Student: The target is a CdiI immunity protein domain-containing protein from Morganellaceae, and its site is mostly helical, mixing acidic and hydrophobic side chains. The binder is a nanobody, numbered sequentially rather than by an antibody scheme.

Target: MAPIMRKNQLKQQKEKDQVADMNENIKLRLLENKDDLIEGTFCYSLFEESIFCPDLMTEFVEIAEFFLSYNNDLEIKQLLEWIISCVEQCFSSHHDENDYYHIKNYSIDIESKWENIWKPKLNYLLDIKGN

Starting nanobody: DVQLVESGGGLVQAGGSLRLSCAASGFTFSDYSMYWGRQAPGKGREWVSGIFYATGSTYYADSVKGRFTISRDNAKNTLYLQMNNLKPEDTALYYCARYEYGVRGDFYWGQGTQVTVSS

Structure prediction before any mutation:
Amino acid sequence: MAPIMRKNQLKQQKEKDQVADMNENIKLRLLENKDDLIEGTFCYSLFEESIFCPDLMTEFVEIAEFFLSYNNDLEIKQLLEWIISCVEQCFSSHHDENDYYHIKNYSIDIESKWENIWKPKLNYLLDIKGN
Amino acid sequence: DVQLVESGGGLVQAGGSLRLSCAASGFTFSDYSMYWGRQAPGKGREWVSGIFYATGSTYYADSVKGRFTISRDNAKNTLYLQMNNLKPEDTALYYCARYEYGVRGDFYWGQGTQVTVSS
């Protein structure tokens, strides 16, 4: 469990005197998924509540695409790789009878959309160069 | 057939305001995230703003944040862009876009409405 530090690393100097401009807001919202204690993110839902939330995955993908279309950002690409790996592990654990972790709302449709829509889109985003 | 028809563009002095509309038909509007893009003469197309279908979360490019507001009215199948404190660099052809879901989905673009900001 981690303390609630709404600012990321927060203490850096967070403000580069920057107000919440759109690109910084978007990046911060994507990165909230790395902190599995922040409610309302896809990763919190999946890791802490054992619920695969399709709307949160869809929002994550849309926001990541919007951000990466302007920015070739290594930190966000590493986040995408990490999320792909974690989701793959969650499905693997779900199907392993010896694992205690199970996705509470599992359905074949959810896993099919992961394999055929969300995961391929995330992989596509890893390869774009940004504008 | 899917159609996106933008309107509300025009000539306006710097510091002025315009409100763009995008009338959508041929699909279930409320199921789709919607975006505004723009293209200035001689430049590539750039994103301006987006609105997520499920939560209504809104996103803006740095250059317009605080001045532009995206909104939607699902009962009227219409997307809006309120543009305040317009600057000459906002001069562009403004396009409504529907986000296309899929691996290599792109966007379904409207034909655009011209906004010209004079000094």
């Amino acid at each position: 469990m981690a303390p609630i530090m709404r600012k990321n690393q927060l203490k850096q100097q967070k403000e580069k005197d920057q107000v919440a401009d759109m690109n910084e807001n978007i990046k911060l919202r994507l990165l909230e998924n790395k902190d599995d204690l922040i409610e309302g993110t896809f990763c919190y839902s999946l890791f802490e509540e054992s619920i695969f939330c399709p709307d949160l995955m869809t929002e994550f993908v849309e926001i990541a695409e919007f951000f990466l279309s302007y920015n070739n950002d290594l930190e966000i690409k590493q986040l995408l790789e990490w999320i792909i790996s974690c989701v793959e592990q969650c499905f693997s654990s779900h199907h392993d009878e010896n694992d205690y972790y199970h996705i509470k709302n599992y359905s074949i449709d959810i896993e099919s959309k992961w394999e055929n829509i969300w995961k391929p889109k995330l992989n596509y985003l890893l390869d774009i160069k940004g504008n | 057939d899917v159609q996106l028809v933008e309107s509300g563009g025009g000539l306006v002095q710097a510091g002025g305001s315009l409100r763009l509309s995008c009338a959508a038909s041929g699909f279930t509007f409320s199921d789709y995230s919607m975006y505004w893009g723009r293209q200035a003469p001689g430049k590539g197309r750039e994103w301006v703003s987006g609105i997520f279908y499920a939560t209504g979360s809104t996103y803006y490019a740095d250059s317009v944040k605080g001045r532009f507001t995206i909104s939607r009215d699902n009962a009227k199948n219409t997307l809006y862009l309120q543009m305040n404190n317009l600057k000459p660099e906002d001069t562009a052809l403004y396009y409504c876009a529907r986000y296309e879901y899929g691996v290599r989905g792109d966007f379904y673009w409207g034909q655009g409405t011209q906004v010209t900001v004079s000094s």

Tutor: The structures and binding changes are all computed, not measured. Each variant is built on the best design so far, the reference, and compared with it. Mutated residues are always the binder's, and the partners they touch are the target's.

Student: Tyr35 hydrogen-bonds to Glu62 and touches Phe66; Tyr59 hydrogen-bonds to Glu59 and touches Met22, Ile26 and Ile63. Is predicted binding worse or better with Tyr35Ala and Tyr59Trp?

Tutor: Worse. No reliable pose emerges, though losing both hydroxyls that reach target glutamates is a plausible cause.

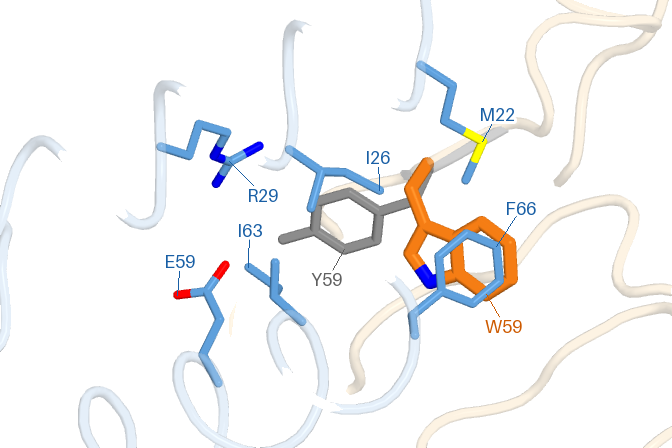
Tyr59Trp near target Met22, Ile26 and Glu59, with the old side chain gray, the new orange and target residues blue. Each close-up shows one of several predicted models, with close polar atoms joined by dashes; the text counts only contacts that most of the models share.

Student: In CDR3, Gly102's backbone hydrogen-bonds to Lys121, and Gly105 grazes Glu65 and Lys121. What verdict would you give Gly102Asp with Gly105Asp?

Tutor: Neutral; predicted binding is about flat. The pose shifts, and both aspartates bond to Lys121 through their backbones, so the added charges apparently find no partner.

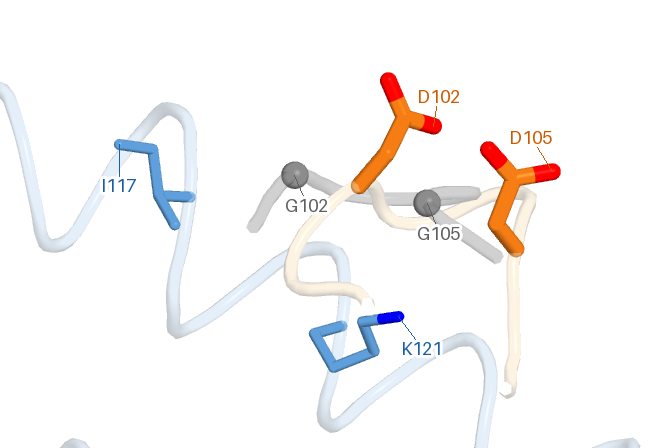
Gly102Asp and Gly105Asp with target Ile117 and Lys121.

Student: Tyr101 touches Thr58 and hydrogen-bonds to Glu62, while Arg104 hardly reaches Tyr124. Is the Tyr101Phe, Arg104Gly variant a stronger binder than the reference?

Tutor: Yes, it is predicted stronger and becomes the reference. In a shifted pose, Phe101 rests against Val61, Glu65 and Lys121, and Gly104's backbone bonds to Ser69. Shedding the hydroxyl and a bulky charge may let the loop settle, but neither mutation is tested alone.

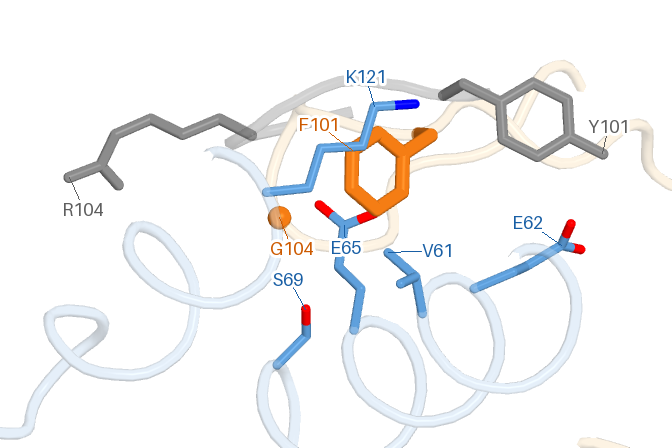
Tyr101Phe and Arg104Gly with target Val61, Glu65, Ser69 and Lys121.

Student: Ala54, in CDR2, touches Asp55, and Phe101 has those three partners. True or false: Ala54His with Phe101Trp would boost affinity.

Tutor: False; predicted affinity goes down. His54 gains a hydrogen bond to Asp55, while Trp101 trades Glu65 for Thr58. The larger ring may seat the loop less well.

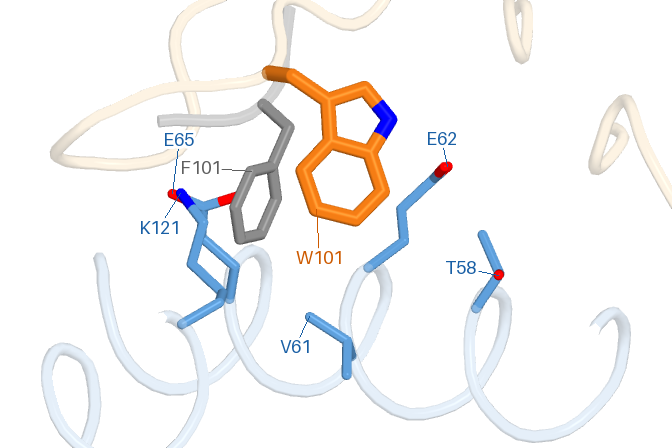
Phe101Trp among target Thr58, Val61, Glu65 and Lys121.

Student: Tyr35 now lies against Met22 and Phe66, and Phe52 against Thr58, Glu59 and Glu62. Tell me whether Tyr35Asn with Phe52Tyr affects binding.

Tutor: It seems to: predicted binding weakens greatly. There is no trustworthy pose to explain it, but asparagine may be too small and polar for those hydrophobic partners.

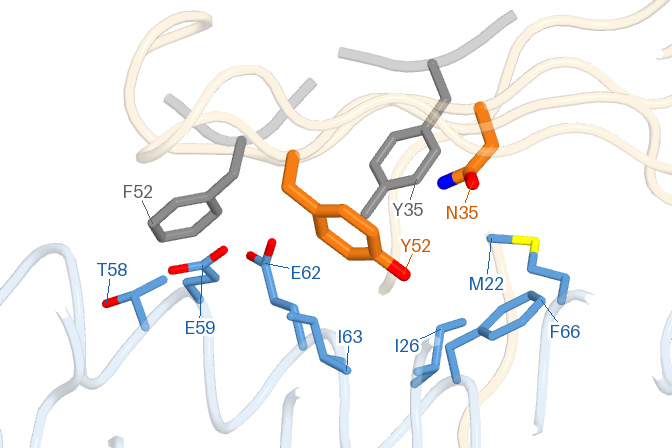
Tyr35Asn and Phe52Tyr near target Met22, Glu59, Glu62 and Phe66.

Student: Consider Tyr53Ala with Ser57Arg, in CDR2. Tyr53 touches Thr58, and Ser57 hydrogen-bonds to Glu59. Does the pair raise, lower or preserve binding?

Tutor: It lowers predicted binding sharply. The placement is uncertain, so blaming the missing ring at Thr58 is only a guess.

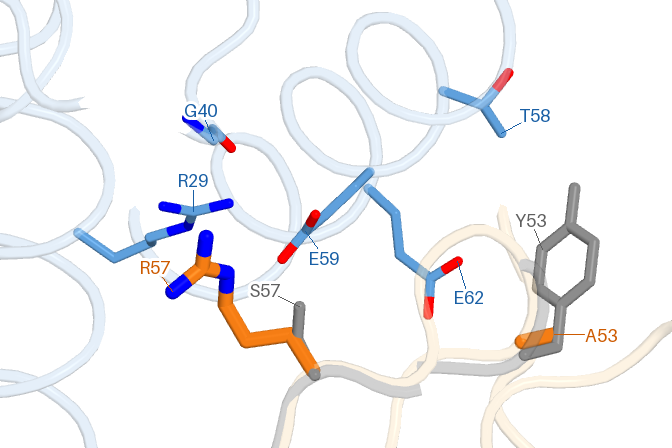
Tyr53Ala and Ser57Arg near target Arg29, Thr58 and Glu59.

Student: Ser57 has that Glu59 bond, and Asp106 has no lasting partner. Is binding worse or better with Ser57Arg and Asp106Asn?

Tutor: Worse, in the model. Arg57 forms a salt bridge with Glu59 but approaches positively charged Arg29, and binder Thr55 and Trp47 lose hydrogen bonds to Glu59 and Tyr70. Those costs may outweigh the bridge.

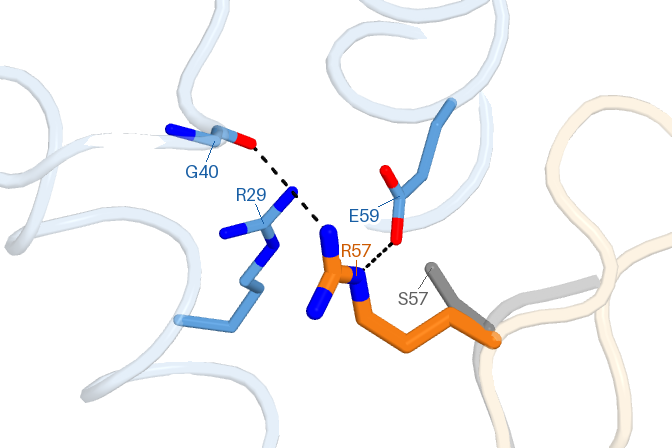
Ser57Arg with target Arg29, Gly40 and Glu59.

Student: Ala54 touches Asp55; Tyr59 meets Ile26, Arg29 and Ile63 and bonds to Glu59. Your verdict on Ala54His with Tyr59Arg?

Tutor: Very unfavourable; predicted binding drops steeply, with no dependable pose. Arginine may suit neither the isoleucines nor the target's Arg29.

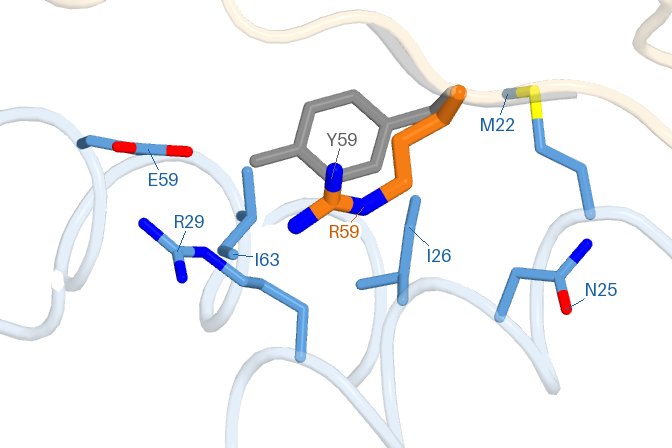
Tyr59Arg near target Ile26, Arg29, Glu59 and Ile63.

Student: Phe52 still touches Thr58, Glu59 and Glu62, and Ser57 bonds to Glu59. Is the Phe52Ile, Ser57Arg variant stronger than the reference?

Tutor: Yes, it is predicted far stronger, and both mutations carry forward. Ile52 touches Glu59, Arg57 salt-bridges it despite nearby Arg29, and binder Tyr35 regains its Glu62 bond. Since Ser57Arg also appears in two weaker variants, context seems to matter: the smaller isoleucine may let CDR2 accommodate the arginine.

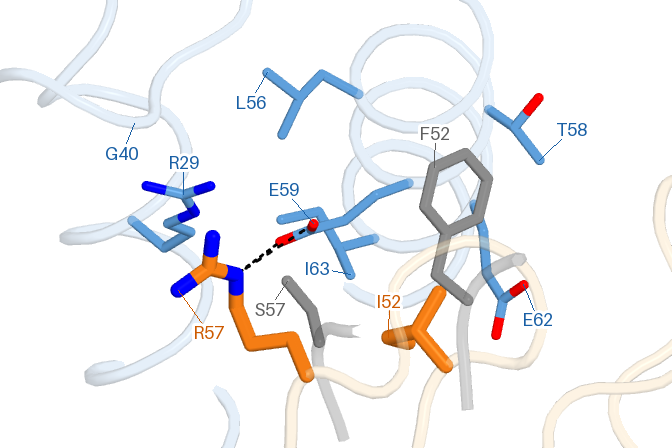
Phe52Ile and Ser57Arg with target Arg29, Glu59 and Glu62.

Student: Arg57 has that bridge, and Phe101 now contacts Val61, Glu65, Lys121, Tyr124 and Leu125. True or false: Arg57Gln with Phe101Lys would boost affinity.

Tutor: False; expected affinity falls. The pose shifts, Gln57 merely touches Glu59, and Lys101 finds no stable partner. Losing both charge pairing and ring packing probably explains it.

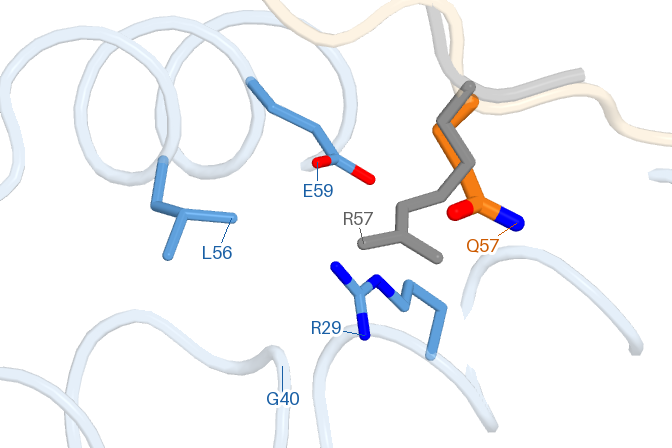
Arg57Gln with target Arg29, Leu56 and Glu59.

Student: Tyr35 touches Met22 and Phe66 and bonds to Glu62; Phe101 occupies its patch around Val61. Do Tyr35Glu and Phe101Asn affect binding?

Tutor: They seem to: modelled binding weakens. In a different pose, Glu35 keeps only Phe66 and Asn101 touches Ile117. These polar side chains likely replace the rings' packing poorly.

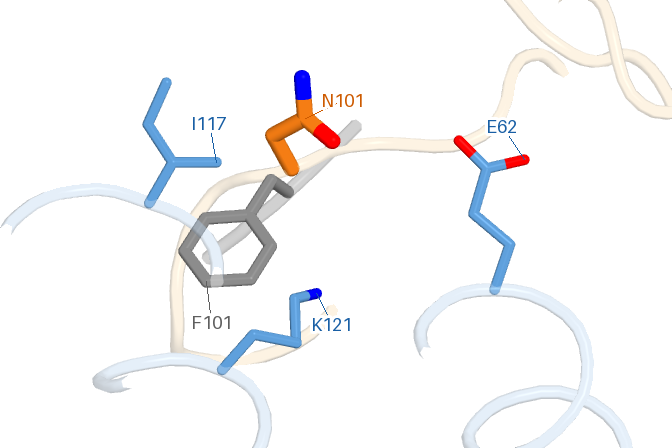
Phe101Asn with target Glu62, Ile117 and Lys121.

Student: Consider Arg57Gln with Phe101Tyr, again at the Glu59 bridge and the Val61 patch. Is binding raised, lowered or preserved?

Tutor: Greatly lowered, by prediction. The pose shifts, the bridge goes, and Tyr101 only brushes Glu62. The lysine variant shares Gln57 and loses less, suggesting that this patch tolerates the added hydroxyl badly.

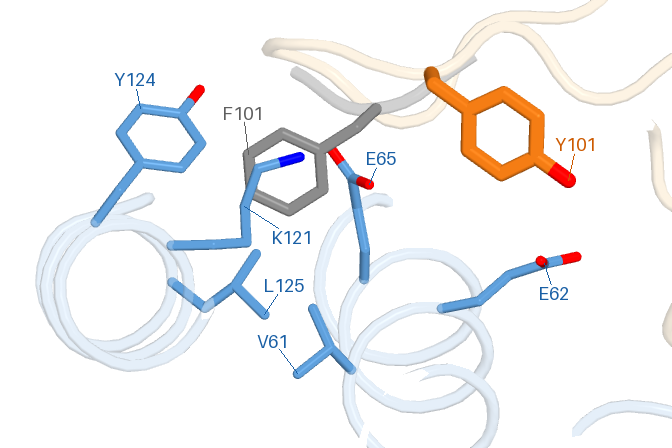
Phe101Tyr near target Val61, Glu62, Tyr124 and Leu125.

Student: Ile52 touches Glu59, and Arg57 bridges to it beside Arg29. Is binding worse or better with Ile52Lys and Arg57Tyr?

Tutor: Far worse, as computed, and without a credible pose. Moving the positive charge to position 52 apparently cannot replace the existing arrangement.

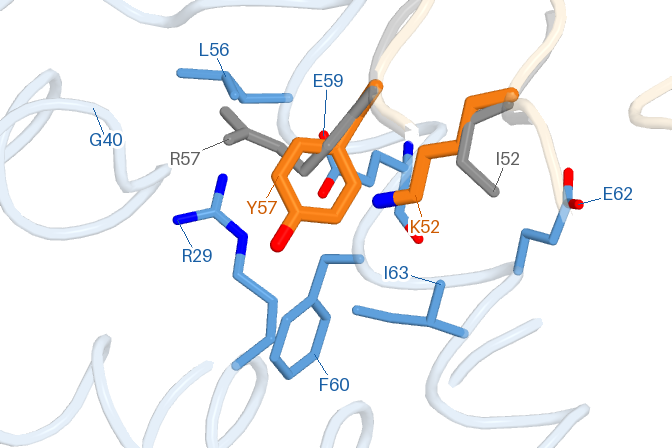
Ile52Lys and Arg57Tyr near target Arg29, Glu59 and Ile63.

Student: Phe101 sits on its patch, and Phe107 leans on Phe66. What is your verdict on Phe101Trp with Phe107Leu?

Tutor: Strongly unfavourable for predicted binding. In a shifted pose, Trp101 gains partners including Glu62, Ile117 and Trp118 but leaves Glu65, Tyr124 and Leu125, while Leu107 loses Phe66. Where the ring sits may matter more than how much it touches.

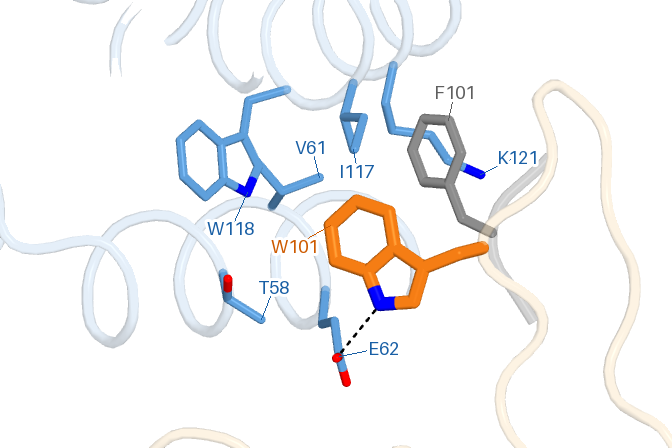
Phe101Trp with target Glu62, Ile117, Trp118 and Lys121.

Student: Gly102's backbone bonds to Glu65 and Tyr124, and Gly105's to Ser69. Is the Gly102His, Gly105Pro variant a stronger binder?

Tutor: No, it is predicted weaker. His102's backbone bonds to Lys121 instead, and Pro105, lacking an amide hydrogen, only touches Ser69. Binder Phe101 also leaves Tyr124 and Leu125, so the glycines may permit the loop shape this reference needs.

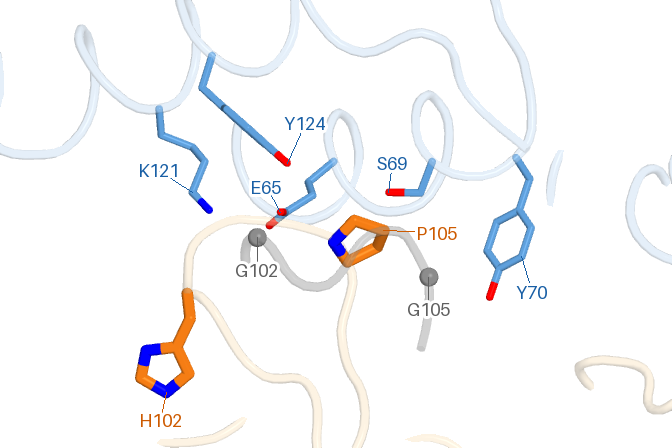
Gly102His and Gly105Pro with target Glu65, Ser69, Lys121 and Tyr124.

Student: Ser33, in CDR1, hydrogen-bonds to Glu62; Tyr59 bonds to Glu59 and contacts Met22, Ile26, Arg29 and Ile63. True or false: Ser33Tyr with Tyr59Leu would boost affinity.

Tutor: False; predicted affinity plunges. With the pose unresolved, crowding at position 33 and a lost hydroxyl at 59 are only possibilities.

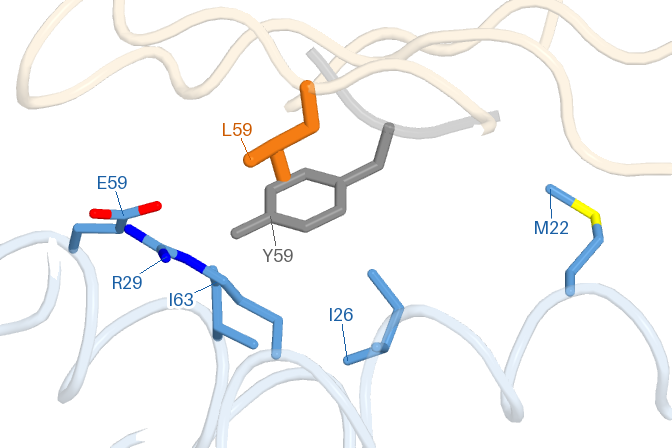
Tyr59Leu near target Met22, Ile26, Glu59 and Ile63.

Student: Tyr59 has those same partners, and Gly102 its bonds to Glu65 and Tyr124. Tell me whether Tyr59Leu with Gly102Leu affects binding.

Tutor: It seems to: computed binding weakens. The pose shifts, Leu59 touches Ile63 and Phe66 without bonding to Glu59, and Leu102 disengages. Hydrophobic bulk probably cannot make up for those hydrogen bonds.

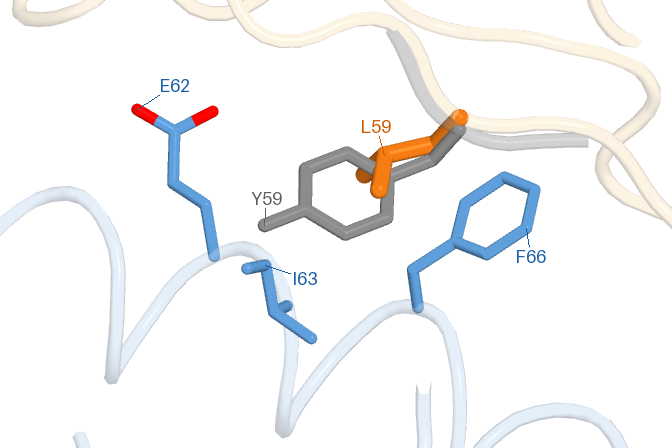
Tyr59Leu with target Glu62, Ile63 and Phe66.

Student: Consider Thr55Val with Gly104Arg. Thr55 touches Asp55 and Leu56 and hydrogen-bonds to Glu59; Gly104 skims Glu65 and Ser69. Does this raise, lower or preserve binding?

Tutor: It lowers predicted binding greatly. Val55 keeps the packing but loses the hydrogen bond. Arg104's backbone bonds to Ser69, yet the binder's framework loses bonds to Tyr70 and Asp21. Either the missing hydroxyl or the bulkier loop could be responsible.

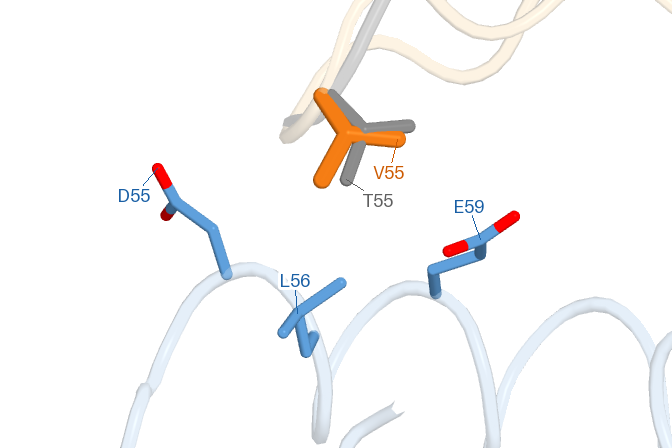
Thr55Val with target Asp55, Leu56 and Glu59.

Student: Which design is best overall?

Tutor: The one carrying Phe52Ile, Ser57Arg, Tyr101Phe and Arg104Gly. It has a confidently modelled interface and is predicted to bind far better than the start.

Its sequence: DVQLVESGGGLVQAGGSLRLSCAASGFTFSDYSMYWGRQAPGKGREWVSGIIYATGRTYYADSVKGRFTISRDNAKNTLYLQMNNLKPEDTALYYCARYEFGVGGDFYWGQGTQVTVSS

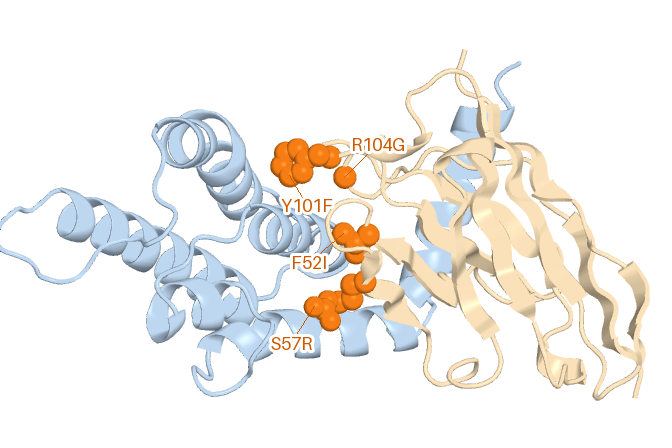
The whole final complex, target pale blue and binder pale orange, with side chains that differ from the start as orange spheres.

Student: What does this target want from a binder?

Tutor: The predictions favor surrounding target Glu59 with hydroxyls from binder Thr55 and Tyr59, plus Arg57 paired with a compact, hydrophobic Ile52. They favor hydroxyls at binder Ser33 and Tyr35 for Glu62, and the rings of Tyr35, Trp47, Tyr59 and Phe107 over the target's Met22, Ile26, Ile63 and Phe66. In CDR3, they favor phenylalanine at 101 against target Val61, Tyr124 and Leu125, with nearby glycines letting the backbone reach Glu65 and Ser69.

They disfavor polar or larger residues at binder position 101, replacing Tyr35 or Tyr59, and bulky or rigid substitutes for those glycines. Because every variant carries paired mutations, each single-position preference remains an inference.